Designing a nanobody against an acyl carrier protein

The target is an acyl carrier protein from unclassified Candidatus Accumulibacter: MNELFALIAAALKLPPSAIEPGTSMKNTPAWDSLAHMELIIGIEDRYQVILDADEIADMSSVASIITQLAKRGLVDDAA

The starting nanobody, numbered sequentially along its chain, is: EVQLQESGGGLVQAGGSLRLSCAASGSSFTILIAGWYRQAPGKQREVVAVIESDGDANYVDSVKGRFTISRDNAKNTVYLQMNSLKPEDTAVYYCNVLARGDTLSYEWGKGTLVTVSS

The predicted pose of the binder on its target:
């Protein structure tokens, strides 16, 4: 989980403290199309996966990214 | 689905120019988002430029003012015009698209090598 938040913060060029589950493309000006694609390729590289188009379409918020990765067993969405 | 072919790479002197092309082929589709990415030896891939369906383009800071991404919807082709090339731009350049046809497609090209000599 800390690795994912660090990855997201780096792609958005924001401090990790600015990243929370409600952080989304709609409420975060730094999350433009360039940052989004950097985040997507960062996830694929870090977790050694190939995301499909439907998963990518659902990755517009931190919460939805966690949900999609948890479906693949790559992150723990609960303690 | 959609297949991508990059071309236009090669060896060029510093200060020179190259134009990369990414031709998308397949049955009836529309490119929603397209981009150029690069990976230098020993480094992770980085985003270089992204263009949306309305032509809105964004660039990584290191290439702003030197590189221009564009698209020709009639040919389903995405271009990267690279001017004022530097040795630091040496990398394999990849095209990637998110396209809508009967279903969504997320496709990568095979890459084209750009080498910039000093």
């Amino acid at each position: 989980m800390n690795e994912l938040f660090a990855l997201i913060a780096a792609a958005l060029k924001l401090p990790p403290s600015a990243i929370e589950p409600g952080t989304s493309m709609k409420n975060t000006p730094a999350w433009d199309s360039l940052a989004h694609m950097e985040l997507i390729i960062g996830i694929e590289d870090r977790y050694q996966v190939i995301l499909d188009a439907d998963e990518i379409a659902d990755m517009s918020s931190v919460a939805s990214i966690i949900t999609q990765l948890a479906k693949r067993g790559l992150v723990d969405d609960a303690a | 689905e959609v297949q991508l072919q990059e071309s236009g790479g090669g060896l060029v002197q510093a200060g020179g120019s190259l134009r990369l092309s990414c031709a998308a082929s397949g049955s009836s589709f529309t490119i929603l988002i397209a981009g150029w990415y690069r990976q230098a030896p020993g480094k992770q891939r980085e985003v270089v430029a992204v263009i949306e369906s309305d032509g809105d383009a964004n660039y990584v800071d290191s290439v702003k003012g030197r590189f221009t991404i564009s698209r020709d919807n009639a040919k389903n082709t995405v271009y990267l015009q690279m001017n004022s090339l530097k040795p630091e731009d040496t990398a394999v350049y990849y095209c990637n698209v998110l396209a809508r046809g009967d279903t969504l497609s997320y496709e990568w090209g095979k890459g084209t090598l750009v080498t910039v000599s000093s």

All structures and binding effects described here are computed predictions, not measurements.

The starting design is our first reference. Its E52 hydrogen-bonds to target S33, L104 rests on target A53, and Y106 hydrogen-bonds to target E44 while packing against A53 and I56. Should we worry about E52P+L104I+Y106E?

Result: Yes, binding is predicted to worsen sharply, and no reliable complex emerges. Proline cannot keep the side-chain hydrogen bond, and glutamate at 106 would face the like charge of target E44. Either could contribute.

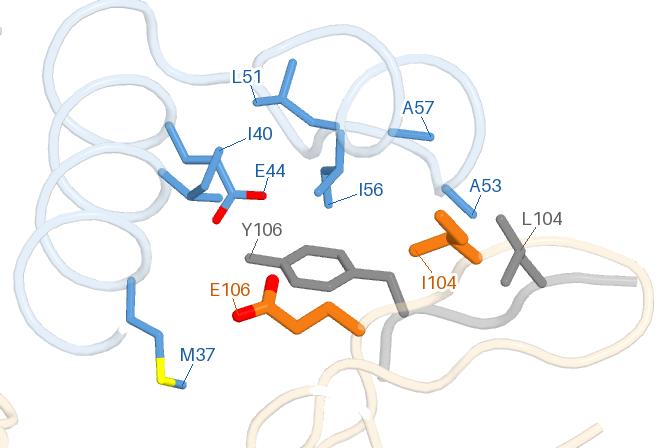
Y106E and L104I near target E44, A53 and I56, with old side chains gray, new ones orange and target residues blue. Each close-up shows one of several predicted models, with close polar atoms joined by dashes; the description keeps to bonds found in a majority of the models.

Binder N58 in CDR2 hydrogen-bonds to target S33, while in CDR3 L98 touches target A53 and Y106 meets target E44. Following N58R+L98I+Y106R, how does binding compare?

Result: It is predicted to be better, and this variant becomes the reference. R58 forms a salt bridge with target D32 and packs on L34, which binder V60 now also touches. R106 pairs with target E44, hydrogen-bonds to the L51 backbone and retains the packing on A53 and I56. I98 makes only glancing contact. Positive charges plausibly suit this acidic surface, though no single change can take the credit.

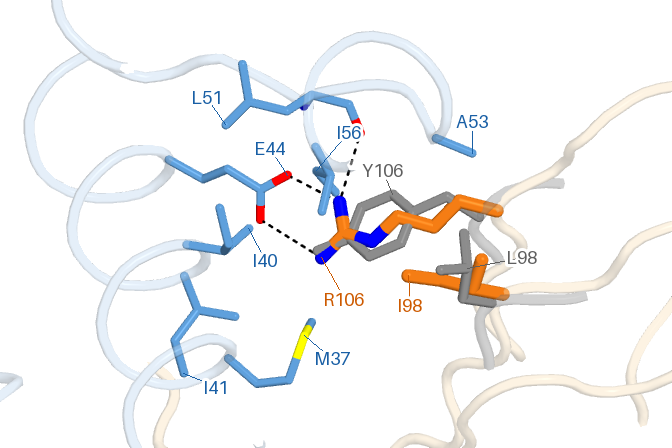
Y106R and L98I beside target E44, L51, A53 and I56.

Binder V50 sits against target S33, L34 and M37, R58 pairs with target D32, and I98 grazes target A53 and I56. Should V50L+R58E+I98K bind worse than the reference?

Result: Yes, far worse in the prediction, with no dependable binding arrangement. E58 may repel target D32, leucine may crowd valine's space, and K98 would bring a charge near nonpolar side chains.

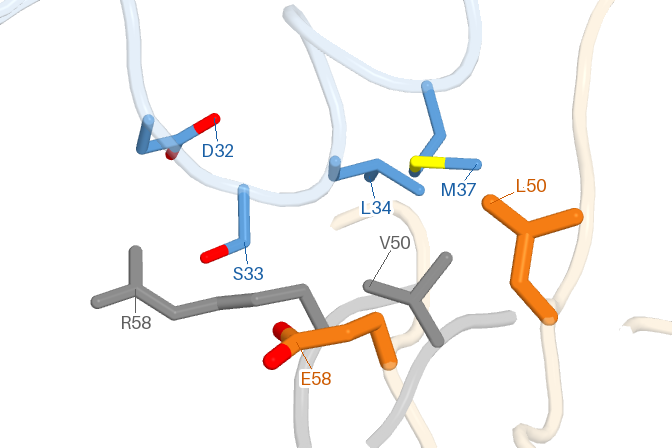
V50L and R58E with target D32, S33, L34 and M37.

Next to the salt-bridging R58, binder Y59 brushes target L34, and in CDR3 L104 lies on target A53. Should we prioritize R58I+Y59I+L104W?

Result: No, predicted binding falls steeply, and the nanobody cannot be placed with confidence. Isoleucine gives up the charge pairing with target D32, and tryptophan may fit poorly where leucine sat.

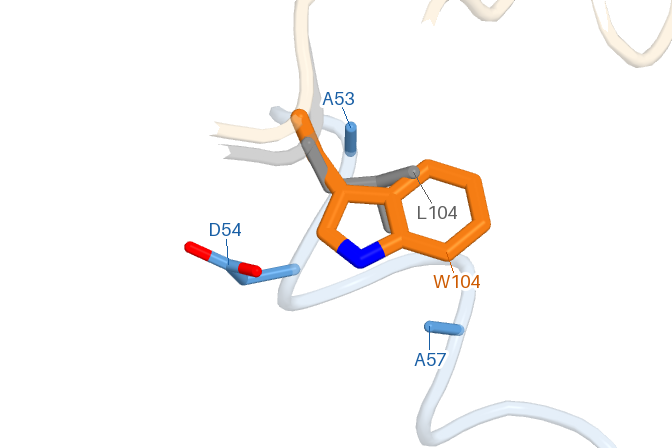
L104W laid onto the reference's pose, near target A53, D54 and A57.

Binder E52 hydrogen-bonds to target S33, while Y59 and N96 only skim target L34 and M37, respectively. What is the verdict on E52Q+Y59L+N96W?

Result: Detrimental, according to the prediction. Q52 still touches target S33 but loses the hydrogen bond, and L59 remains peripheral. W96 packs on target M37 and binder V47 gains contact with M37 and I41, but binder Y37 and W108 lose their respective contacts with those residues. The tryptophan may displace existing packing as much as it adds its own.

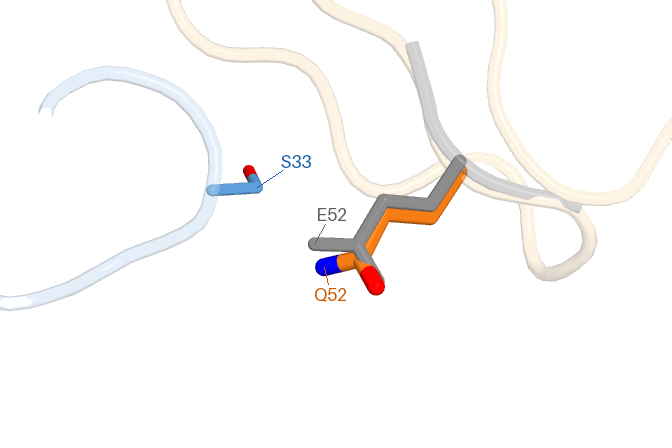
E52Q next to target S33.

In CDR3, L104 packs on target A53, S105 grazes it, and R106 bridges to target E44. Which way does L104W+S105E+R106L shift affinity?

Result: Predicted affinity drops a long way, and no convincing complex forms. Leucine at 106 has no polar group for target E44, while E105 adds negative charge near an acidic protein.

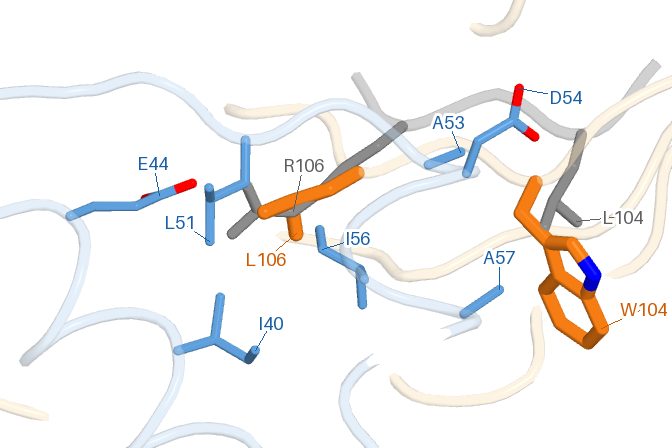
R106L and L104W near target E44, L51, A53 and I56.

Binder V50 covers target S33, L34 and M37, S105 lightly touches target A53, and R106 engages target E44 and the L51 backbone. Is V50K+S105G+R106K cause for concern?

Result: Yes, binding is expected to be much weaker, with no well-defined pose. Lysine preserves the charge at 106 but offers fewer hydrogen-bonding options. Burying K50 against nonpolar residues could be costlier still, and glycine may loosen the loop.

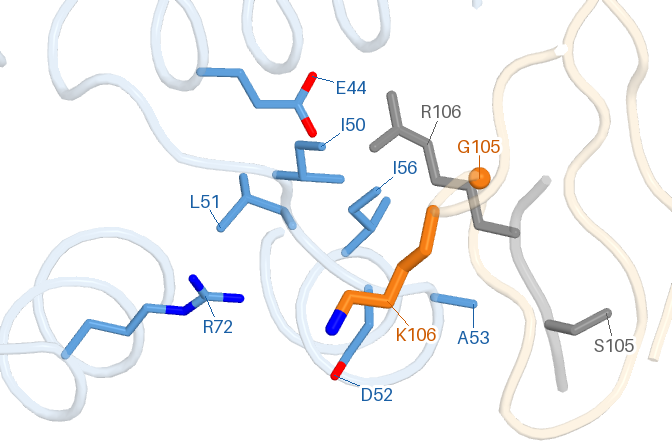
R106K and S105G laid onto the reference's pose, near target E44, L51 and A53.

Binder V50 and R58 both contact target L34, R58 also pairs with D32, and S105 sits at the edge of target A53. How does V50I+R58Y+S105Y compare with the reference?

Result: It is predicted to bind far worse. I50 keeps target L34 and M37 but not S33, Y58 lies on D32 and S33 without a salt bridge, and Y105 adds little. Binder E52 stops packing on target S33, and V60 leaves L34. The extra bulk at 50 may push this region out of register.

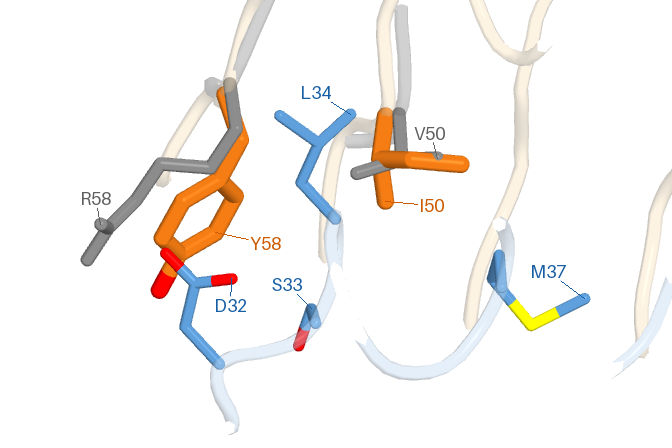
V50I and R58Y with target D32, S33, L34 and M37.

Binder R58 and R106 pair with target D32 and E44, and Y59 just reaches target L34. Would R58Y+Y59N+R106S weaken binding?

Result: Yes, greatly, in the prediction, and no trustworthy pose is found. Both arginine salt bridges are removed at once, and serine is probably too short to replace the packing at 106.

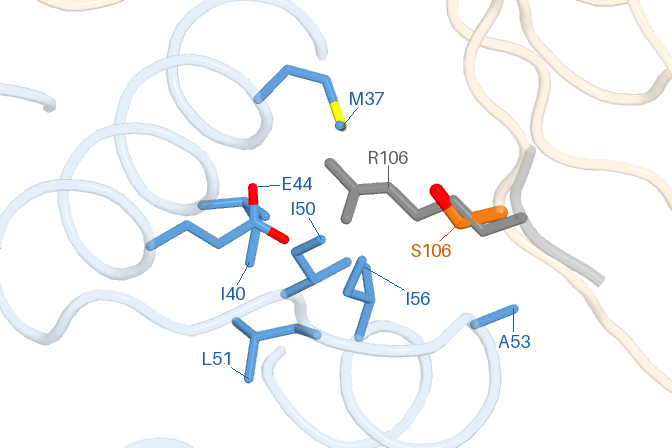
R106S laid onto the reference's pose, near target E44, L51, A53 and I56.

Binder I33 in CDR1 grazes target S33 and M37, R58 pairs with target D32, and S105 grazes target A53. Does I33L+R58Y+S105T deserve priority?

Result: Not particularly; predicted binding is about unchanged, so the reference stays. L33 packs on target M37, Y58 spreads over D32, S33 and L34, and T105 stays marginal. Added packing may offset the missing salt bridge, so tyrosine at 58 need not be harmful in itself.

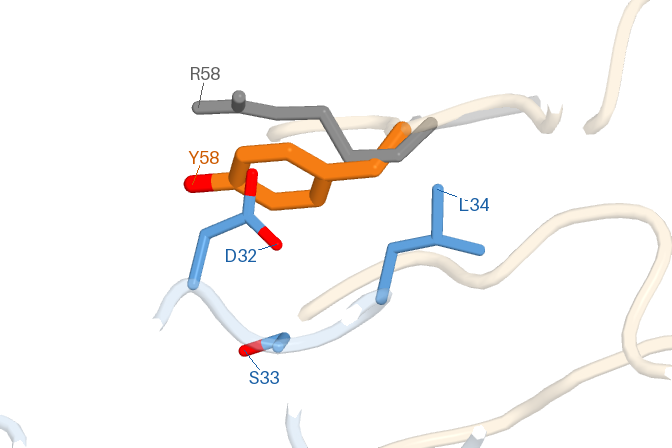
R58Y against target D32, S33 and L34.

Binder N96 hardly reaches target M37, while R58 and R106 pair with target D32 and E44. What is the verdict on R58Y+N96R+R106S?

Result: The predicted effect is detrimental. R96 takes over the bonds to target E44 and the L51 backbone, Y58 covers D32, S33 and L34, and S106 touches only A53. Binder I98 gains target I56, but Y37 loses target M37 and V50 loses target S33. Supplying the charge from elsewhere apparently does not replace a large side chain at 106.

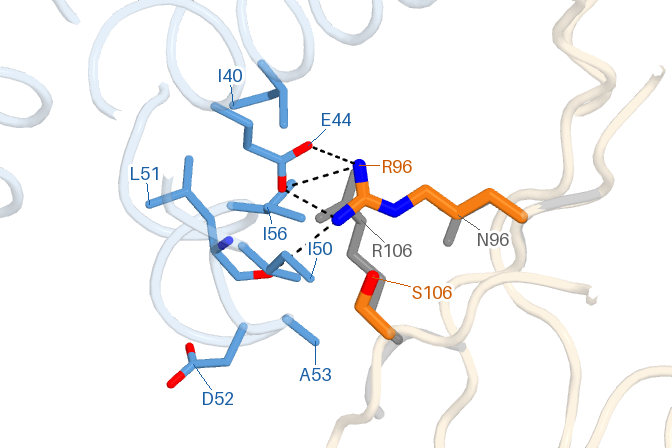
R106S and N96R near target E44, L51, A53 and I56.

Binder S53 in CDR2 has no steady contact, S105 skims target A53, and R106 meets target E44, L51, A53 and I56. In which direction does S53E+S105T+R106Y move affinity?

Result: Upward, in the prediction, and this variant becomes the reference, retaining R58 and I98. The restored Y106 hydrogen-bonds to target E44 and packs on E44, L51, A53 and I56. Binder V47 gains target M37 and I41, and I98 gains M37, although V60 loses target L34. E53 remains out of contact and T105 peripheral. Tyrosine's combination of ring and hydroxyl is a plausible explanation, though it is not isolated here.

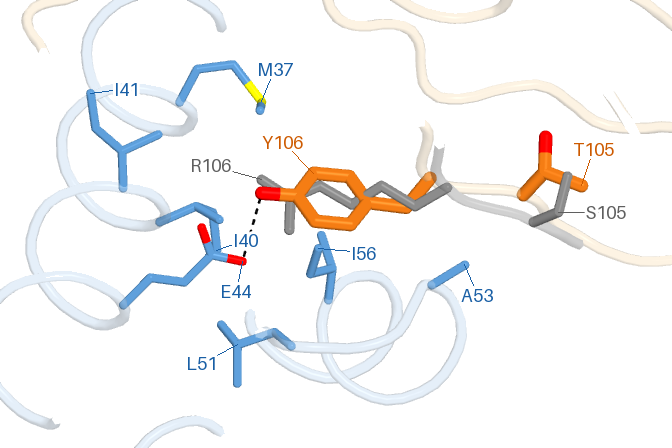
R106Y and S105T near target E44, L51, A53 and I56.

Binder E52 and Y106 hydrogen-bond to target S33 and E44, respectively, and N96 brushes target M37. Should we worry about E52L+N96S+Y106E?

Result: Yes, predicted binding deteriorates badly, leaving no reliable complex. Leucine cannot hydrogen-bond through its side chain, and glutamate at 106 again swaps a ring for a charge likely to repel target E44.

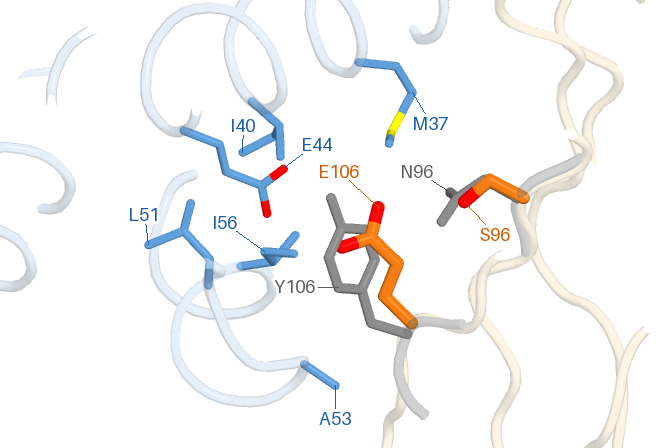
Y106E and N96S laid onto the reference's pose, near target M37, E44 and I56.

Binder V50 nestles against target S33, L34 and M37, R58 pairs with target D32, and T105 skims target A53. How does binding compare after V50M+R58Y+T105V?

Result: It is predicted to be far worse, and the pose is uncertain. Since Y58 has been tolerated once and position 105 makes little contact, suspicion falls on the longer side chain at 50.

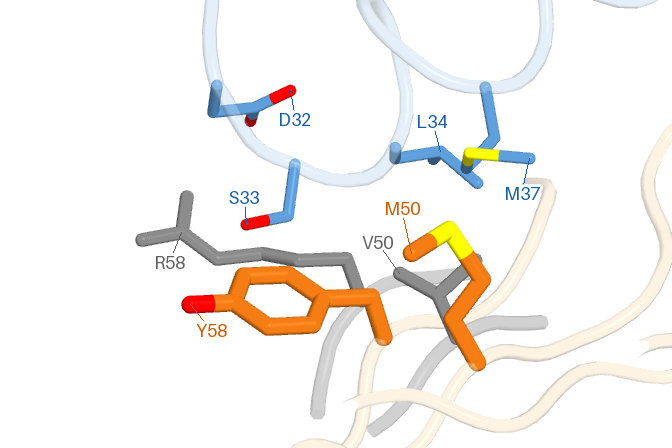
V50M and R58Y with target D32, S33, L34 and M37.

Binder I33 and N96 each graze target M37, and L104 rests on target A53. Should I33L+N96R+L104F bind less well?

Result: Yes, much less well in the prediction. L33 packs on target S33 and M37, F104 keeps A53, and R96 pairs with E44. However, binder R45 and Y106 lose their polar bonds to target E44, and V47 loses target I41. R96 may be competing for a glutamate that already has partners.

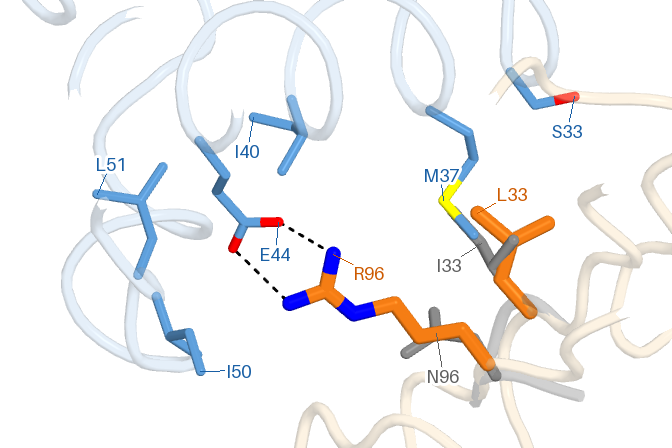
N96R and I33L near target S33, M37 and E44.

Binder I33 lightly touches target M37, L104 packs on target A53, and Y106 spans target E44, L51, A53 and I56. Should we prioritize I33F+L104V+Y106I?

Result: No, expected binding falls heavily, with no clear docking position. Isoleucine lacks tyrosine's reach and hydroxyl, and the shorter V104 may cover target A53 less well.

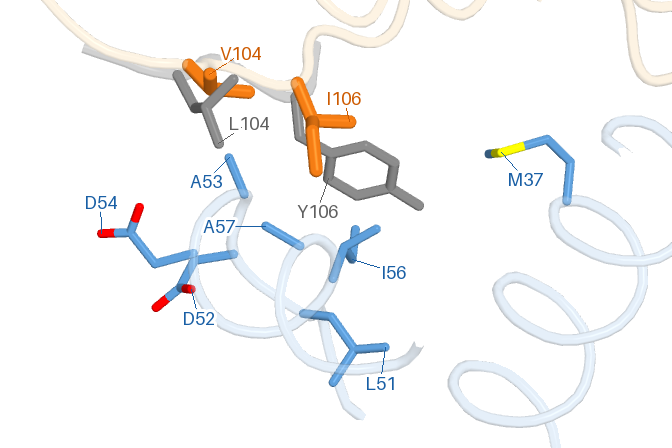
Y106I and L104V laid onto the reference's pose, near target L51, A53 and I56.

Binder L32 in CDR1 has no lasting contact, R58 pairs with target D32, and I98 packs on target M37. What is the verdict on L32I+R58N+I98M?

Result: Detrimental to predicted binding. I32 stays away from the target, N58 touches target L34 but trades the salt bridge for a hydrogen bond to S33, and M98 shifts to target I56. Binder V47 loses target M37 and I41. Undoing both earlier changes at 58 and 98 seems to cost charge pairing and central packing.

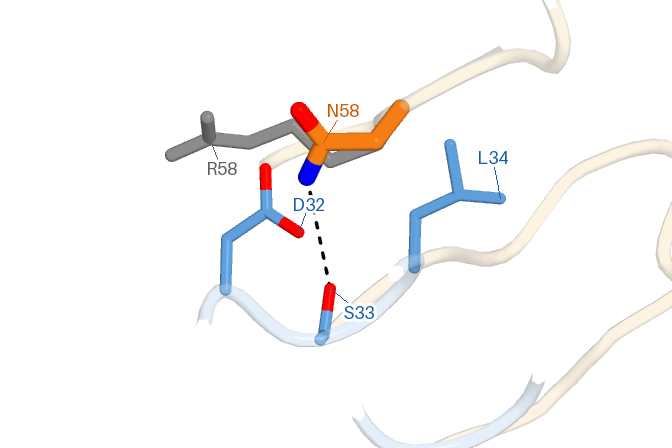
R58N beside target D32, S33 and L34.

Binder V50 and I98 both pack on target M37, and E52 hydrogen-bonds to target S33. Which way does V50I+E52D+I98G shift affinity?

Result: Steeply downward in the prediction, with no credible pose. Though conservative, I50 may crowd the interface and D52 may fall short of target S33. Glycine removes the side chain at 98 altogether.

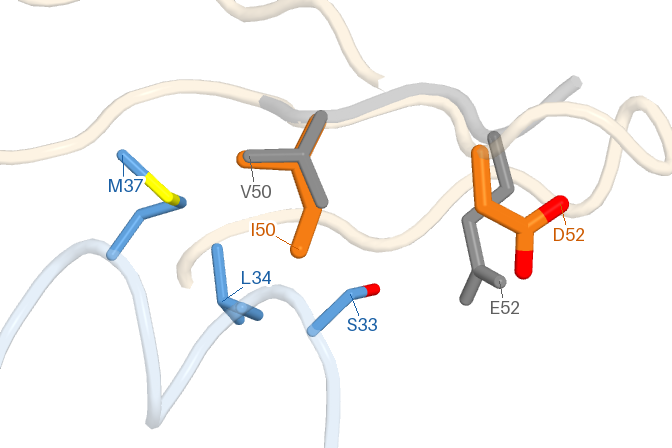
V50I and E52D laid onto the reference's pose, near target S33, L34 and M37.

Binder T30 in CDR1 makes no steady contact, R58 pairs with target D32, and Y106 hydrogen-bonds to target E44. Is T30I+R58Y+Y106R cause for concern?

Result: Yes, binding is predicted to worsen. I30 remains out of contact, Y58 covers target D32, S33 and L34, and R106 bonds to target E44 and the L51 backbone. Binder Q44 gains a hydrogen bond to target D45, but binder R45 loses target I41 and both salt bridges, to E44 and D45. That loss may matter most, although R45 and R106 coexisted earlier, so the contacts do not explain its cause.

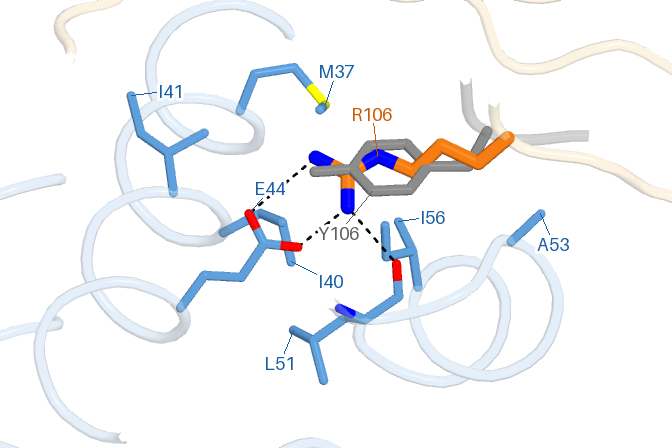
Y106R near target E44, L51, A53 and I56.

The best design overall comes from S53E+S105T+R106Y and differs from the start by S53E+N58R+L98I+S105T. It is predicted to bind far better than the start, with moderate confidence in its interface.

Its sequence is: EVQLQESGGGLVQAGGSLRLSCAASGSSFTILIAGWYRQAPGKQREVVAVIEEDGDARYVDSVKGRFTISRDNAKNTVYLQMNSLKPEDTAVYYCNVIARGDTLTYEWGKGTLVTVSS

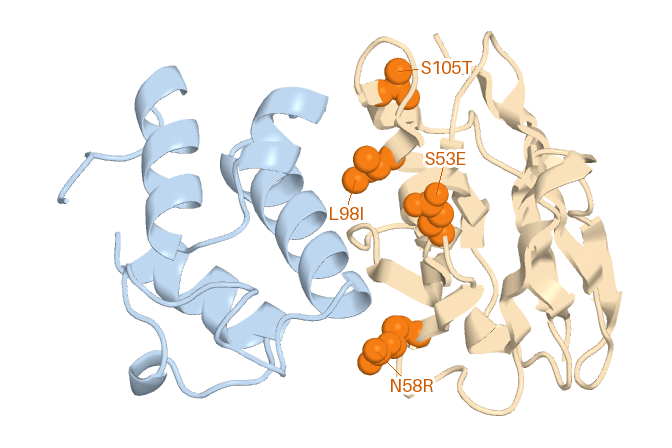
The final complex, with the target pale blue, the binder pale orange and side chains that differ from the start as orange spheres.

The predictions favor a binder that covers the target's nonpolar L34, M37 and I41 while giving polar partners to the acids around them. Framework Y37, V47 and W108 provide that cover, helped by V50 and I98, and framework R45 pairs with target E44 and D45. Binder position 106 needs a large side chain that both packs and bonds to target E44: tyrosine in the best design, with arginine also workable. At 58, arginine is favored for target D32, and tyrosine is sometimes tolerated.

The predictions also favor keeping the compact V50, the hydrogen-bonding E52, L104 and the small N96, since every variant replacing one fares worse, although always alongside other changes. They argue against acids facing target D32 or E44, extra bulk or charge in the nonpolar center, and new contacts that displace existing ones.